The target is a type II toxin-antitoxin system HicA family toxin from Methanomicrobiales.

Target sequence: MPKLPVVSSSDIVRVLEKLGYSFVHQRGSHIKMVKETDNKRHMIIIPLRKEQTRPTLNNILNDIANHNDITKEDLVALFR

Starting antibody Fv, numbered sequentially along each chain: VH: EVTLKESGPALVKPTQTLTLTCTFSGFGLSISRVVVGWIRQPPGKALEWLANIFAFNEKDYNPSLKNRLTISKDTSKNQVVLTMTNMDPVDTATYYCARWYVFKLDVWGQGTMVTVSS VL: DIQMTQSPSSLSASVGDRVTITCLASEDIDIVVAWYQQKPGKAPKLLIYAANTLESGVPSRFSGSGSGTDYTLTISSLQPEDFATYYCQQLYDVPYTFGGGTKVEIK

Predicted starting complex, target first:
């Protein structure tokens, strides 16, 4: 497993936008991002944090990587 | 670069319906994916949020005004439309549209002044 | 409704002064707050979002802090171009209320 970066919610949003996600909605302190293609829709909920917790970040990265057919290593590199 | 511009009448009579249009321009963006809010400001007073329309046609309205407000997107014209029924002189204000982007209103139109009087 | 009580409503300050503006939310808004600057006849300009995150292109003399219900905007060394009205806004829940504003005037 690659070393998890220290990232904010803003960092995650920027990477998701590069992967084709759009900001859809927010409620409370949570952001909904959605990627929609011809046959496929993927929704990610991101909590507002200056620094994401390791468990939360790991779950988010796994979800992104699985849906976007990208290795976790390549995904982590996008946060640089 | 994303820009927004409000348009609508400068003068409205009491009881009439106000229709405001926010025209979106931006490289590579469709209005269907843009989240837009409307905010007003009476002369010399604080800002008041009115309504949002989100990417998948979800909408939020200020509860104090929800029976008077309707927000919609016209994707063919790249516009967001706000209507406000039963206008009253207390509704005299500058009306702004703005882009909602992740817990902020980051791009604002220049605003359009609407005066409600006989 | 979440009320945002902003104070002071106005203040007078000199160039170089440290200025602090506060917003109290009527309930916990979990840092979901933005700060705006507005000059006469102009649309508001975003300064800070998520309580302490500086918007791109905003001078570093602006900073935000706070948690729970208590939030502050600080200008560390007031410049001539900073004389304006400042607003906070909570974006936690509907209606997305603004504070009453703070007019910063030259002394």
């Amino acid at each position: 497993m690659p070393k998890l970066p220290v990232v904010s919610s803003s960092d995650i949003v920027r990477v998701l936008e590069k992967l084709g996600y759009s900001f859809v909605h927010q409620r409370g302190s949570h952001i909904k991002m959605v990627k929609e293609t011809d046959n496929k829709r993927h929704m990610i909920i991101i909590p507002l944090r200056k620094e994401q917790t390791r468990p939360t970040l790991n779950n988010i990265l796994n979800d992104i990587a699985n849906h976007n057919d990208i290795t976790k290593e390549d995904l982590v590199a996008l946060f640089r | 670069e994303v820009t927004l511009k409000e348009s609508g009448p400068a003068l409205v009579k009491p009881t009439q319906t106000l229709t405001l249009t926010c025209t979106f321009s931006g490289f590579g963006l469709s209005i269907s994916r843009v989240v837009v809010g409307w905010i007003r400001q009476p002369p010399g007073k604080a800002l008041e949020w009115l309504a949002n329309i989100f990417a998948f046609n979800e909408k939020d309205y200020n509860p104090s005004l929800k029976n008077r407000l309707t927000i919609s997107k016209d994707t063919s014209k790249n516009q967001v439309v706000l209507t406000m029924t039963n206008m009253d002189p207390v509704d005299t204000a500058t009306y702004y549209c703005a882009r909602w982007y992740v817990f902020k209103l980051d791009v604002w139109g220049q605003g359009t002044m609407v005066t409600v009087s006989s | 409704d979440i009320q945002m009580t902003q104070s002071p409503s106005s203040l007078s300050a000199s160039v170089g002064d440290r200025v602090t503006i506060t917003c109290l939310a009527s309930e916990d808004i979990d840092i979901v707050v933005a700060w705006y600057q507005q000059k006469p006849g102009k649309a508001p300009k975003l300064l800070i979002y998520a309580a302490n995150t500086l918007e791109s292109g905003v001078p570093s003399r602006f900073s935000g802090s706070g948690s729970g219900t208590d939030y502050t905007l600080t200008i560390s060394s007031l410049q001539p171009e900073d004389f304006a009205t400042y607003y906070c806004q909570q974006l936690y829940d509907v209606p997305y209320t603004f504070g009453g504003g703070t007019k910063v005037e030259i002394k």

All structures and binding outcomes here are computational predictions, and none has been measured.

## Mutant 1

VH Asp60 grazes target His25, and VH Val102 rests on target Val13, Phe23 and Ile31. What follows from changing aspartate 60 to threonine and valine 102 to isoleucine?

Result: Predicted binding is about the same, so the starting design stays. Thr60 makes no steady contact, while Ile102 meets the same hydrophobic patch, which seems to tolerate an extra carbon.

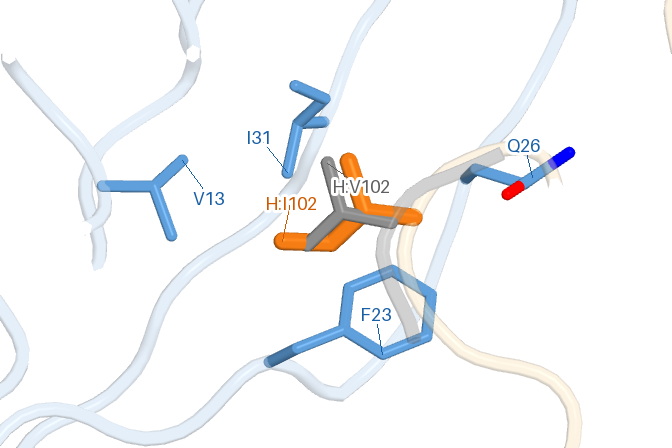
VH valine 102 (gray) to isoleucine (orange), with target Val13, Phe23 and Ile31 (blue). In every panel, a dashed line is a polar contact in that particular model; only those that persist from model to model count as bonds in the text.

## Mutant 2

VH Phe54 touches target Val24 and His25, while VH Phe103 lies among target Gln26, Ser29, His30, Ile31 and Leu48. How do phenylalanine 54 to arginine and phenylalanine 103 to leucine fare?

Result: This is a far poorer predicted binder, with no reliable pose, and is set aside. Either lost ring could be responsible.

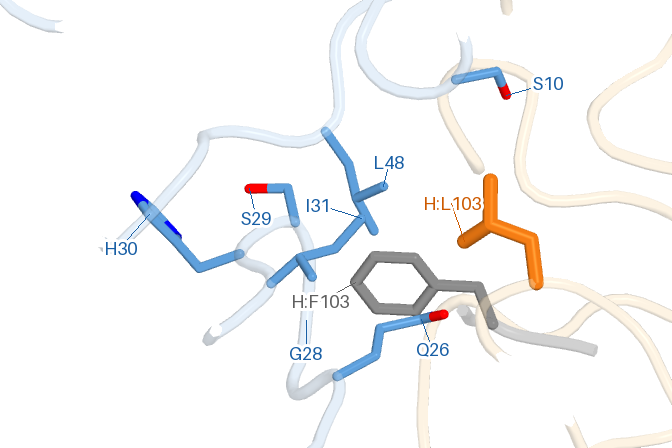
VH phenylalanine 103 to leucine, with target Gln26, Ile31 and Leu48.

## Mutant 3

VL Val94 has no steady target contact. What does valine 94 to proline do?

Result: It comes out ahead in the prediction and becomes the best design so far. Pro94 rests against target Arg27, which gains a salt bridge to VH Asp60. VH Ala55 adds a backbone hydrogen bond to target Val24, VH Phe56 trades target Glu36 for Arg41, and VH Tyr101 loses its packing against target Glu17. Proline's rigid ring may steady the loop beside Arg27.

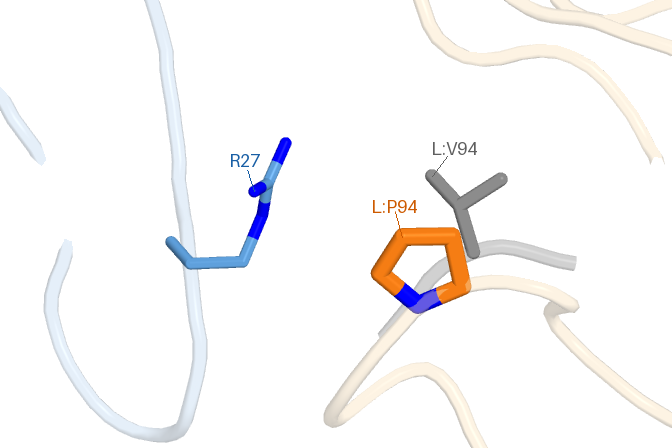
VL valine 94 to proline, with target Arg27.

## Mutant 4

VL Tyr92 covers target Gly28 and Ser29 and shares a backbone hydrogen bond with Gly28. What about tyrosine 92 to aspartate?

Result: Binding is expected to be much weaker, and the complex cannot be modelled confidently. A short, charged side chain probably cannot replace a broad ring over this exposed backbone.

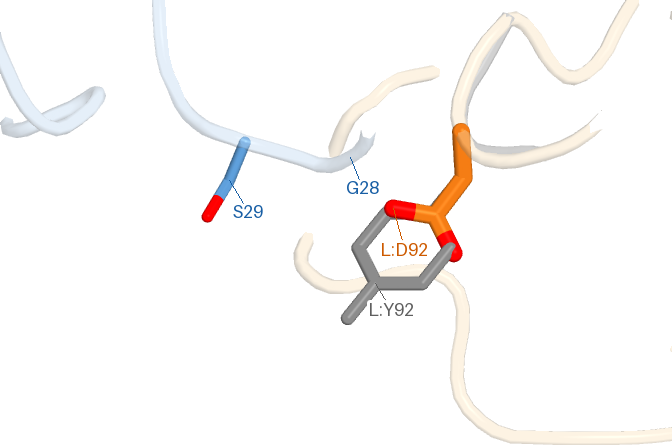
VL tyrosine 92 to aspartate, with target Gly28 and Ser29.

## Mutant 5

VH Phe54 touches target His25, VH Glu58 hydrogen-bonds to it, and VL Tyr92 covers target Gly28. What if VH phenylalanine 54 to isoleucine and glutamate 58 to threonine join VL tyrosine 92 to proline?

Result: The mutant falls far behind in the prediction, its placement uncertain. Removing rings from two separate patches may explain this.

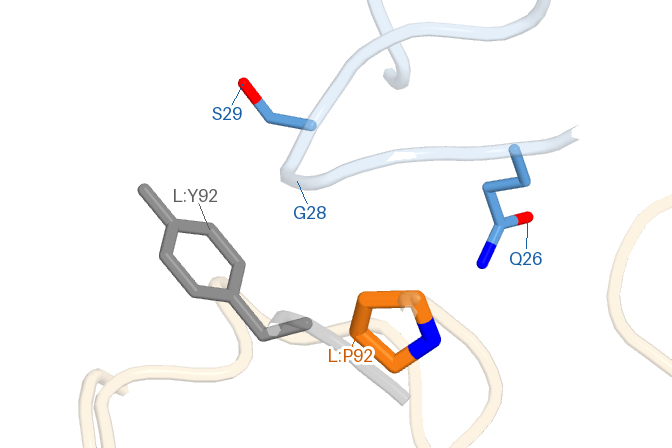
VL tyrosine 92 to proline, with target Gln26, Gly28 and Ser29.

## Mutant 6

VH Phe56 meets target Val24, Val34 and Arg41, VL Ile31 touches target Leu48, and VL Tyr96 hydrogen-bonds to target Arg27. What comes of phenylalanine 56 to asparagine, isoleucine 31 to leucine and tyrosine 96 to phenylalanine?

Result: Together they give a much poorer predicted binder without a dependable pose. Plausible costs include uncovering the target's valines and losing the hydroxyl that reached Arg27.

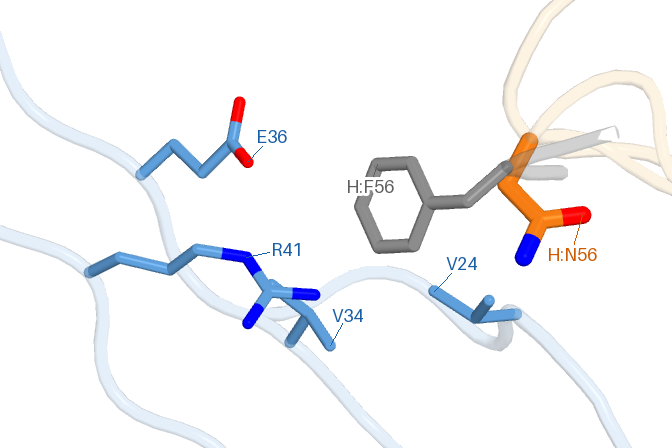
VH phenylalanine 56 to asparagine, with target Val24, Val34 and Arg41.

## Mutant 7

VH Phe54 leans on target His25, and VH Phe103 on target Gln26, Ser29, Ile31 and Leu48. How do phenylalanine 54 to serine and phenylalanine 103 to lysine compare?

Result: They come out far behind in the prediction, with no clear binding arrangement. Lysine's charge probably suits the hydrophobic Ile31 and Leu48 poorly, though serine may contribute.

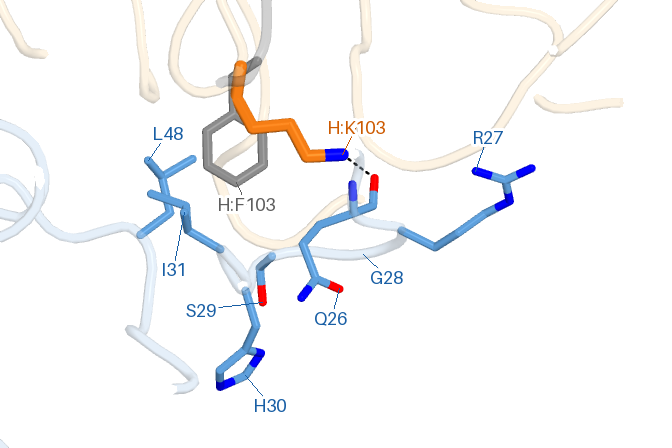
VH phenylalanine 103 to lysine, with target Gln26, Ile31 and Leu48.

## Mutant 8

VH Val35 touches target Phe23, and VH Phe54 touches target His25. What happens with valine 35 to glutamate and phenylalanine 54 to leucine?

Result: Much weaker binding is expected, and no trustworthy pose emerges. A charge buried beside Phe23, the missing ring or both could be the cause.

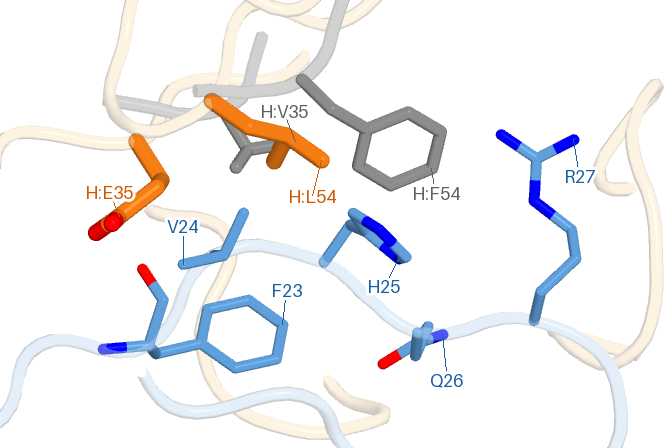
VH phenylalanine 54 to leucine and valine 35 to glutamate, with target Phe23 and His25.

## Mutant 9

VH Phe54, Phe56 and Val102 between them cover target Phe23, Val24, His25, Ile31, Val34 and Arg41. Where do phenylalanine 54 to leucine, phenylalanine 56 to isoleucine and valine 102 to aspartate lead?

Result: This far poorer predicted binder cannot be placed reliably. Aspartate seems ill suited to a patch that accepted isoleucine, but two rings disappear as well.

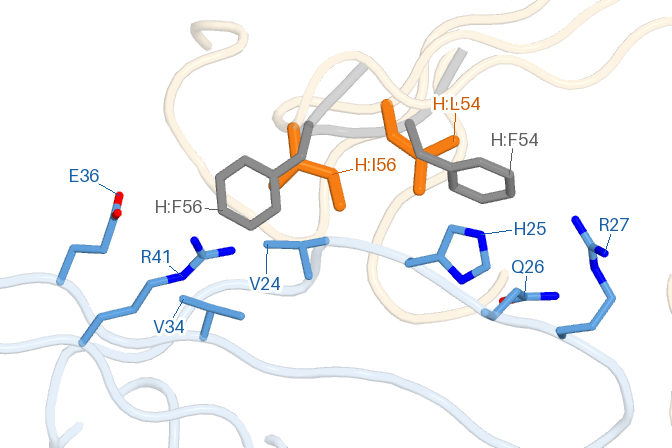
VH phenylalanine 56 to isoleucine and phenylalanine 54 to leucine, laid onto the earlier design's pose, with target Val24, His25 and Val34.

## Mutant 10

VH Val35 meets target Phe23, while VH Phe54 and Glu58 share target His25. What is the effect of valine 35 to threonine, phenylalanine 54 to threonine and glutamate 58 to aspartate?

Result: The prediction puts the mutant far behind and leaves its pose unresolved. These side chains may offer the target's strand too little nonpolar surface.

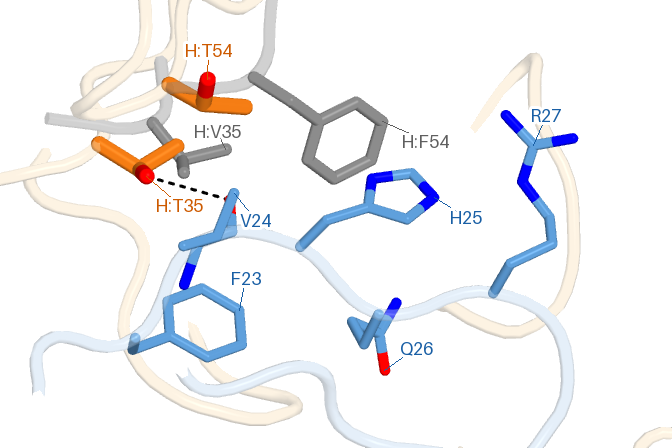
VH phenylalanine 54 to threonine and valine 35 to threonine, with target Phe23 and His25.

## Mutant 11

VH Arg33 hydrogen-bonds to target Ser22, and VH Tyr101 to target Glu17 while touching Phe23. What about arginine 33 to serine with tyrosine 101 to leucine?

Result: This is expected to be a much weaker binder, with no convincing pose. Leucine's side chain cannot hydrogen-bond, and serine may be too short to reach.

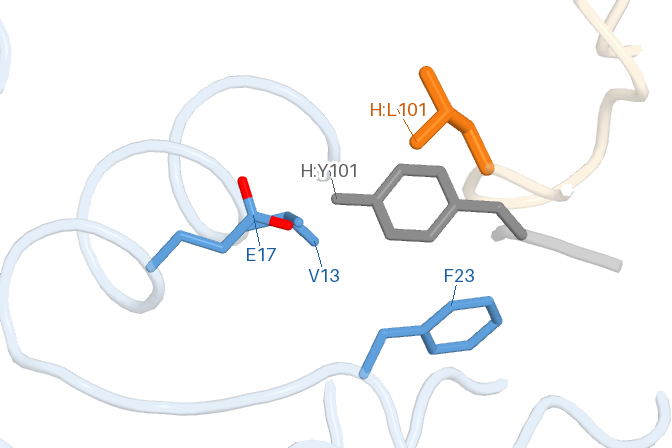
VH tyrosine 101 to leucine, with target Val13, Glu17 and Phe23.

## Mutant 12

VL Val32 sits against target Ser29. What does valine 32 to isoleucine change?

Result: It is a poorer predicted binder. Ile32 additionally reaches target Leu48, and VH Arg33 and Phe54 gain contacts. However, VH Ala55 loses its packing and backbone hydrogen bond with target Val24, and VH Phe56 leaves target Arg41. The added bulk may shift the antibody at the expense of these contacts.

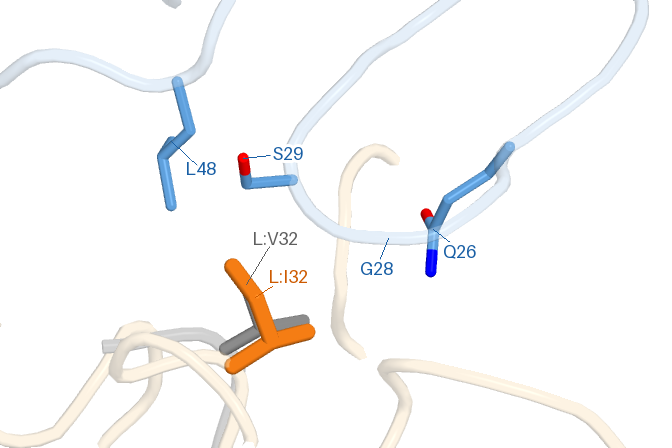
VL valine 32 to isoleucine, with target Ser29 and Leu48.

## Mutant 13

VH Phe54 and Phe56 cover target His25, Val24, Val34 and Arg41, and VL Ala50 touches target Leu48. How do phenylalanine 54 to glutamine, phenylalanine 56 to asparagine and alanine 50 to tryptophan fare?

Result: They land far behind in the prediction, without a settled pose. Tryptophan may crowd Leu48, while the amides may sacrifice packing. Mutant 3 remains the best design so far.

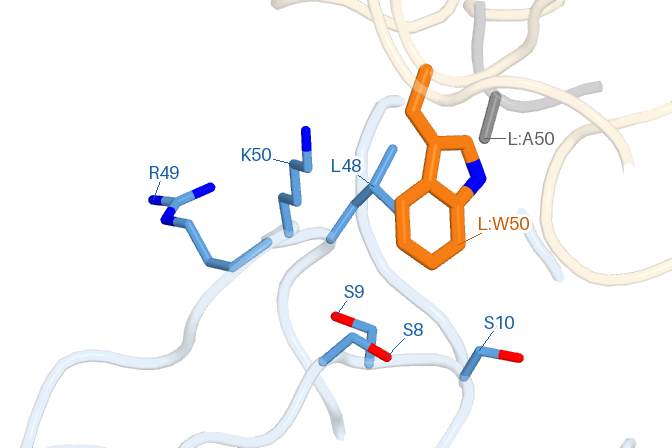
VL alanine 50 to tryptophan, with target Ser10, Leu48 and Lys50.

## Mutant 14

VH Arg33, Glu58 and Trp100 hydrogen-bond to target Ser22, His25 and Gln26 respectively, and Trp100 also touches target Phe23. What follows from arginine 33 to tyrosine, glutamate 58 to aspartate and tryptophan 100 to leucine?

Result: The mutant is a better predicted binder, and all three substitutions carry forward. Tyr33 lies against target Ser22 and Val24 and hydrogen-bonds to Glu36. Asp58 and Leu100 touch His25 and Gln26 without hydrogen bonds, and VL loses hydrogen bonds to target Gln26, Arg27 and Lys50. Tyrosine's ring and hydroxyl may outweigh these losses, but its contribution is not isolated.

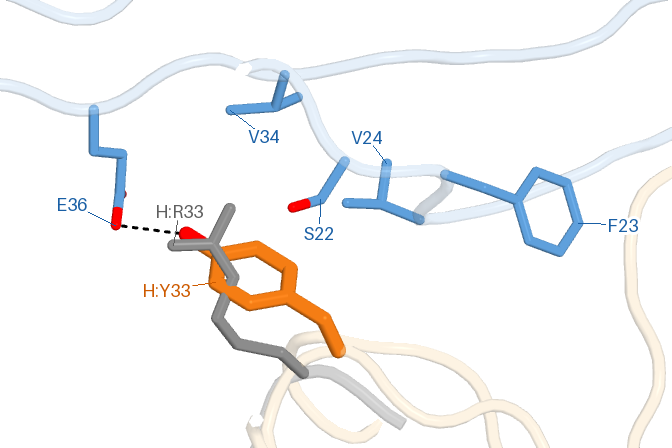
VH arginine 33 to tyrosine, with target Ser22, Val24 and Glu36.

## Mutant 15

VH Asp58 touches target His25. What does returning aspartate 58 to glutamate do?

Result: The two come out about level in the prediction, so Asp58 stays. Glutamate also touches His25, suggesting that either length serves and that the previous gain came from VH position 33, 100 or both.

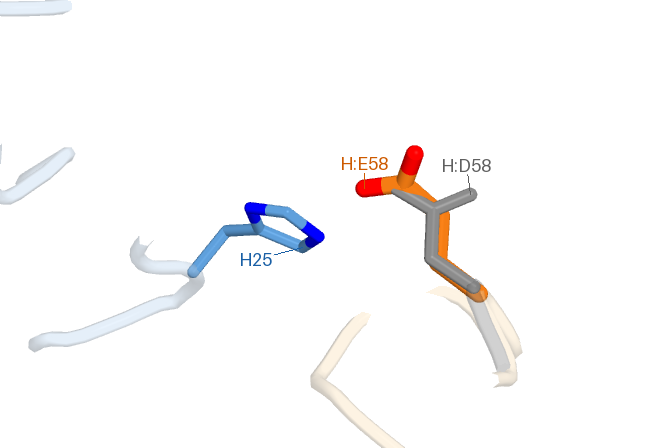
VH aspartate 58 to glutamate, with target His25.

## Mutant 16

VH Tyr33 meets target Ser22, Val24 and Glu36, VH Val102 touches target Phe23 and Ile31, and VL Asp93 brushes target Arg27 and Gly28. What comes of tyrosine 33 to phenylalanine, valine 102 to alanine and aspartate 93 to threonine?

Result: Binding is expected to be weaker. Phe33 only grazes target Phe23 and Glu36, Ala102 keeps its partners, and Thr93 has no steady contact. The lost hydrogen bond to Glu36 is a plausible cause, though the smaller alanine may matter too.

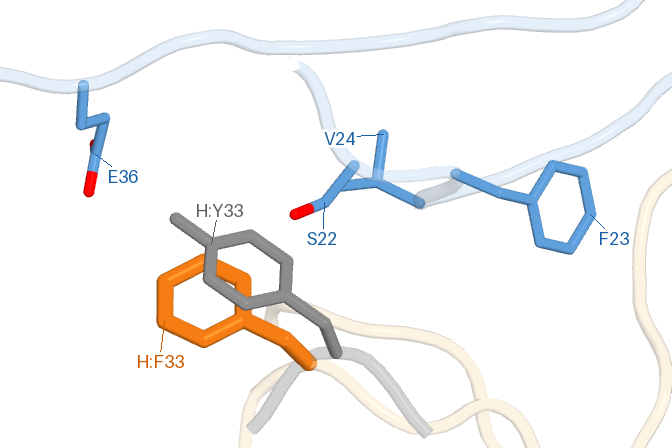
VH tyrosine 33 to phenylalanine, with target Ser22, Val24 and Glu36.

## Mutant 17

VH Phe54 rests on target His25, and VL Asp93 skims target Arg27 and Gly28. How about phenylalanine 54 to asparagine with aspartate 93 to serine?

Result: This much poorer predicted binder lacks a reliable pose, so mutant 14 stays. Since Asp93 is peripheral, the missing ring is the likelier cause.

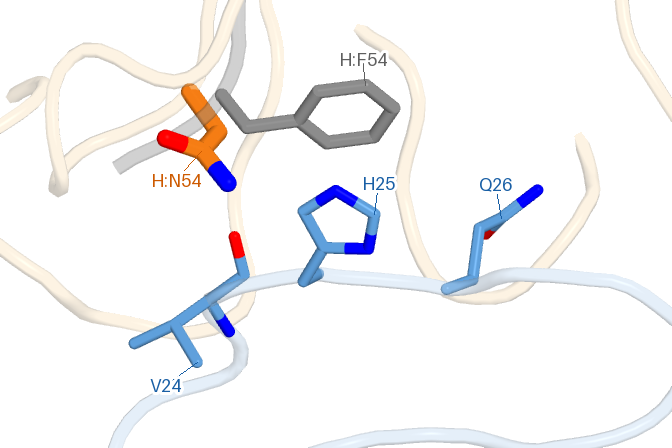
VH phenylalanine 54 to asparagine, laid onto the earlier design's pose, with target Val24, His25 and Gln26.

## Mutant 18

VH Phe54 touches target His25, and VL Asn52 just reaches target Lys50. What happens with phenylalanine 54 to tryptophan and asparagine 52 to aspartate?

Result: The pair comes out ahead in the prediction and is kept. Trp54 spans target His25 and Gln26, and Asp52 forms a salt bridge with Lys50, while VH Asp58 leaves His25. The broader ring, the charge pairing or both may help.

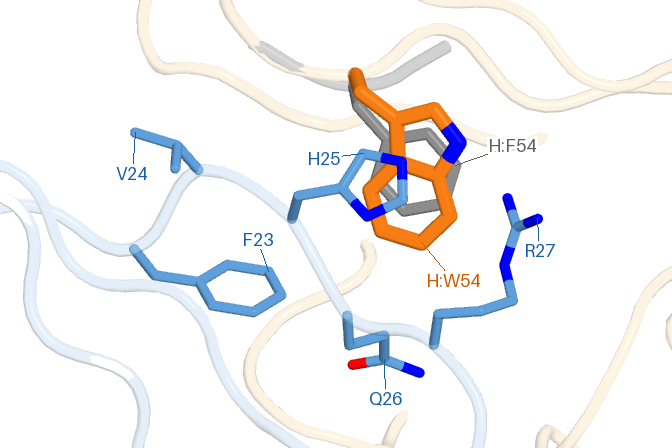
VH phenylalanine 54 to tryptophan, with target His25 and Gln26.

## What the predictions favor

Mutant 18 is the best overall, a far better predicted binder than the start, with a moderately confident modelled interface. It carries VH Tyr33, Trp54, Asp58 and Leu100, and VL Asp52 and Pro94.

Final design: VH: EVTLKESGPALVKPTQTLTLTCTFSGFGLSISYVVVGWIRQPPGKALEWLANIWAFNDKDYNPSLKNRLTISKDTSKNQVVLTMTNMDPVDTATYYCARLYVFKLDVWGQGTMVTVSS VL: DIQMTQSPSSLSASVGDRVTITCLASEDIDIVVAWYQQKPGKAPKLLIYAADTLESGVPSRFSGSGSGTDYTLTISSLQPEDFATYYCQQLYDPPYTFGGGTKVEIK

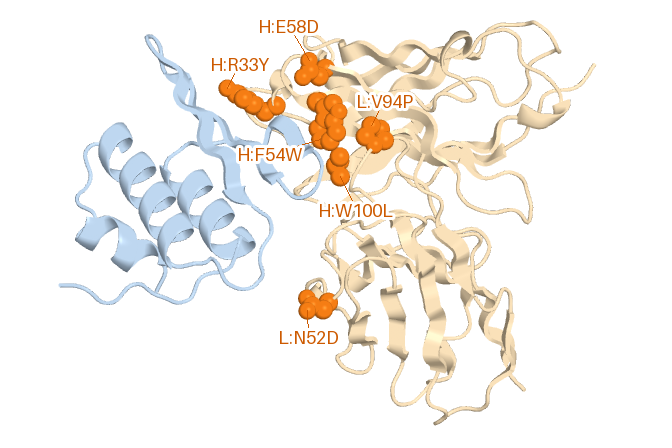
The final complex, with the target pale blue, the binder pale orange and side chains that differ from the start as orange spheres.

The predictions favor aromatic cover along the target's strand from Ser22 to Gln26, supplied by VH Tyr33, Trp54, Phe56, Tyr101 and Phe103. The two tyrosines also hydrogen-bond to target Glu36 and Glu17. Every mutant without a ring at VH 54 falls far behind, although each has other substitutions too.

Modest hydrophobic side chains suit the target's nonpolar patches: valine at VH 35 by Phe23, valine or isoleucine at VH 102 by Phe23 and Ile31, and VL Ile31 and Ala50 by Leu48. At target Gly28 and Ser29, the predictions prefer tyrosine at VL 92 and valine over isoleucine at VL 32. Target Arg27 is met by VL Pro94 and VH Asp60, and target Lys50 by VL Asp52.

For predicted binding, then, keep rings at these aromatic sites and acids opposite target Arg27 and Lys50, and avoid charges against the hydrophobic patches or extra bulk at VL 32.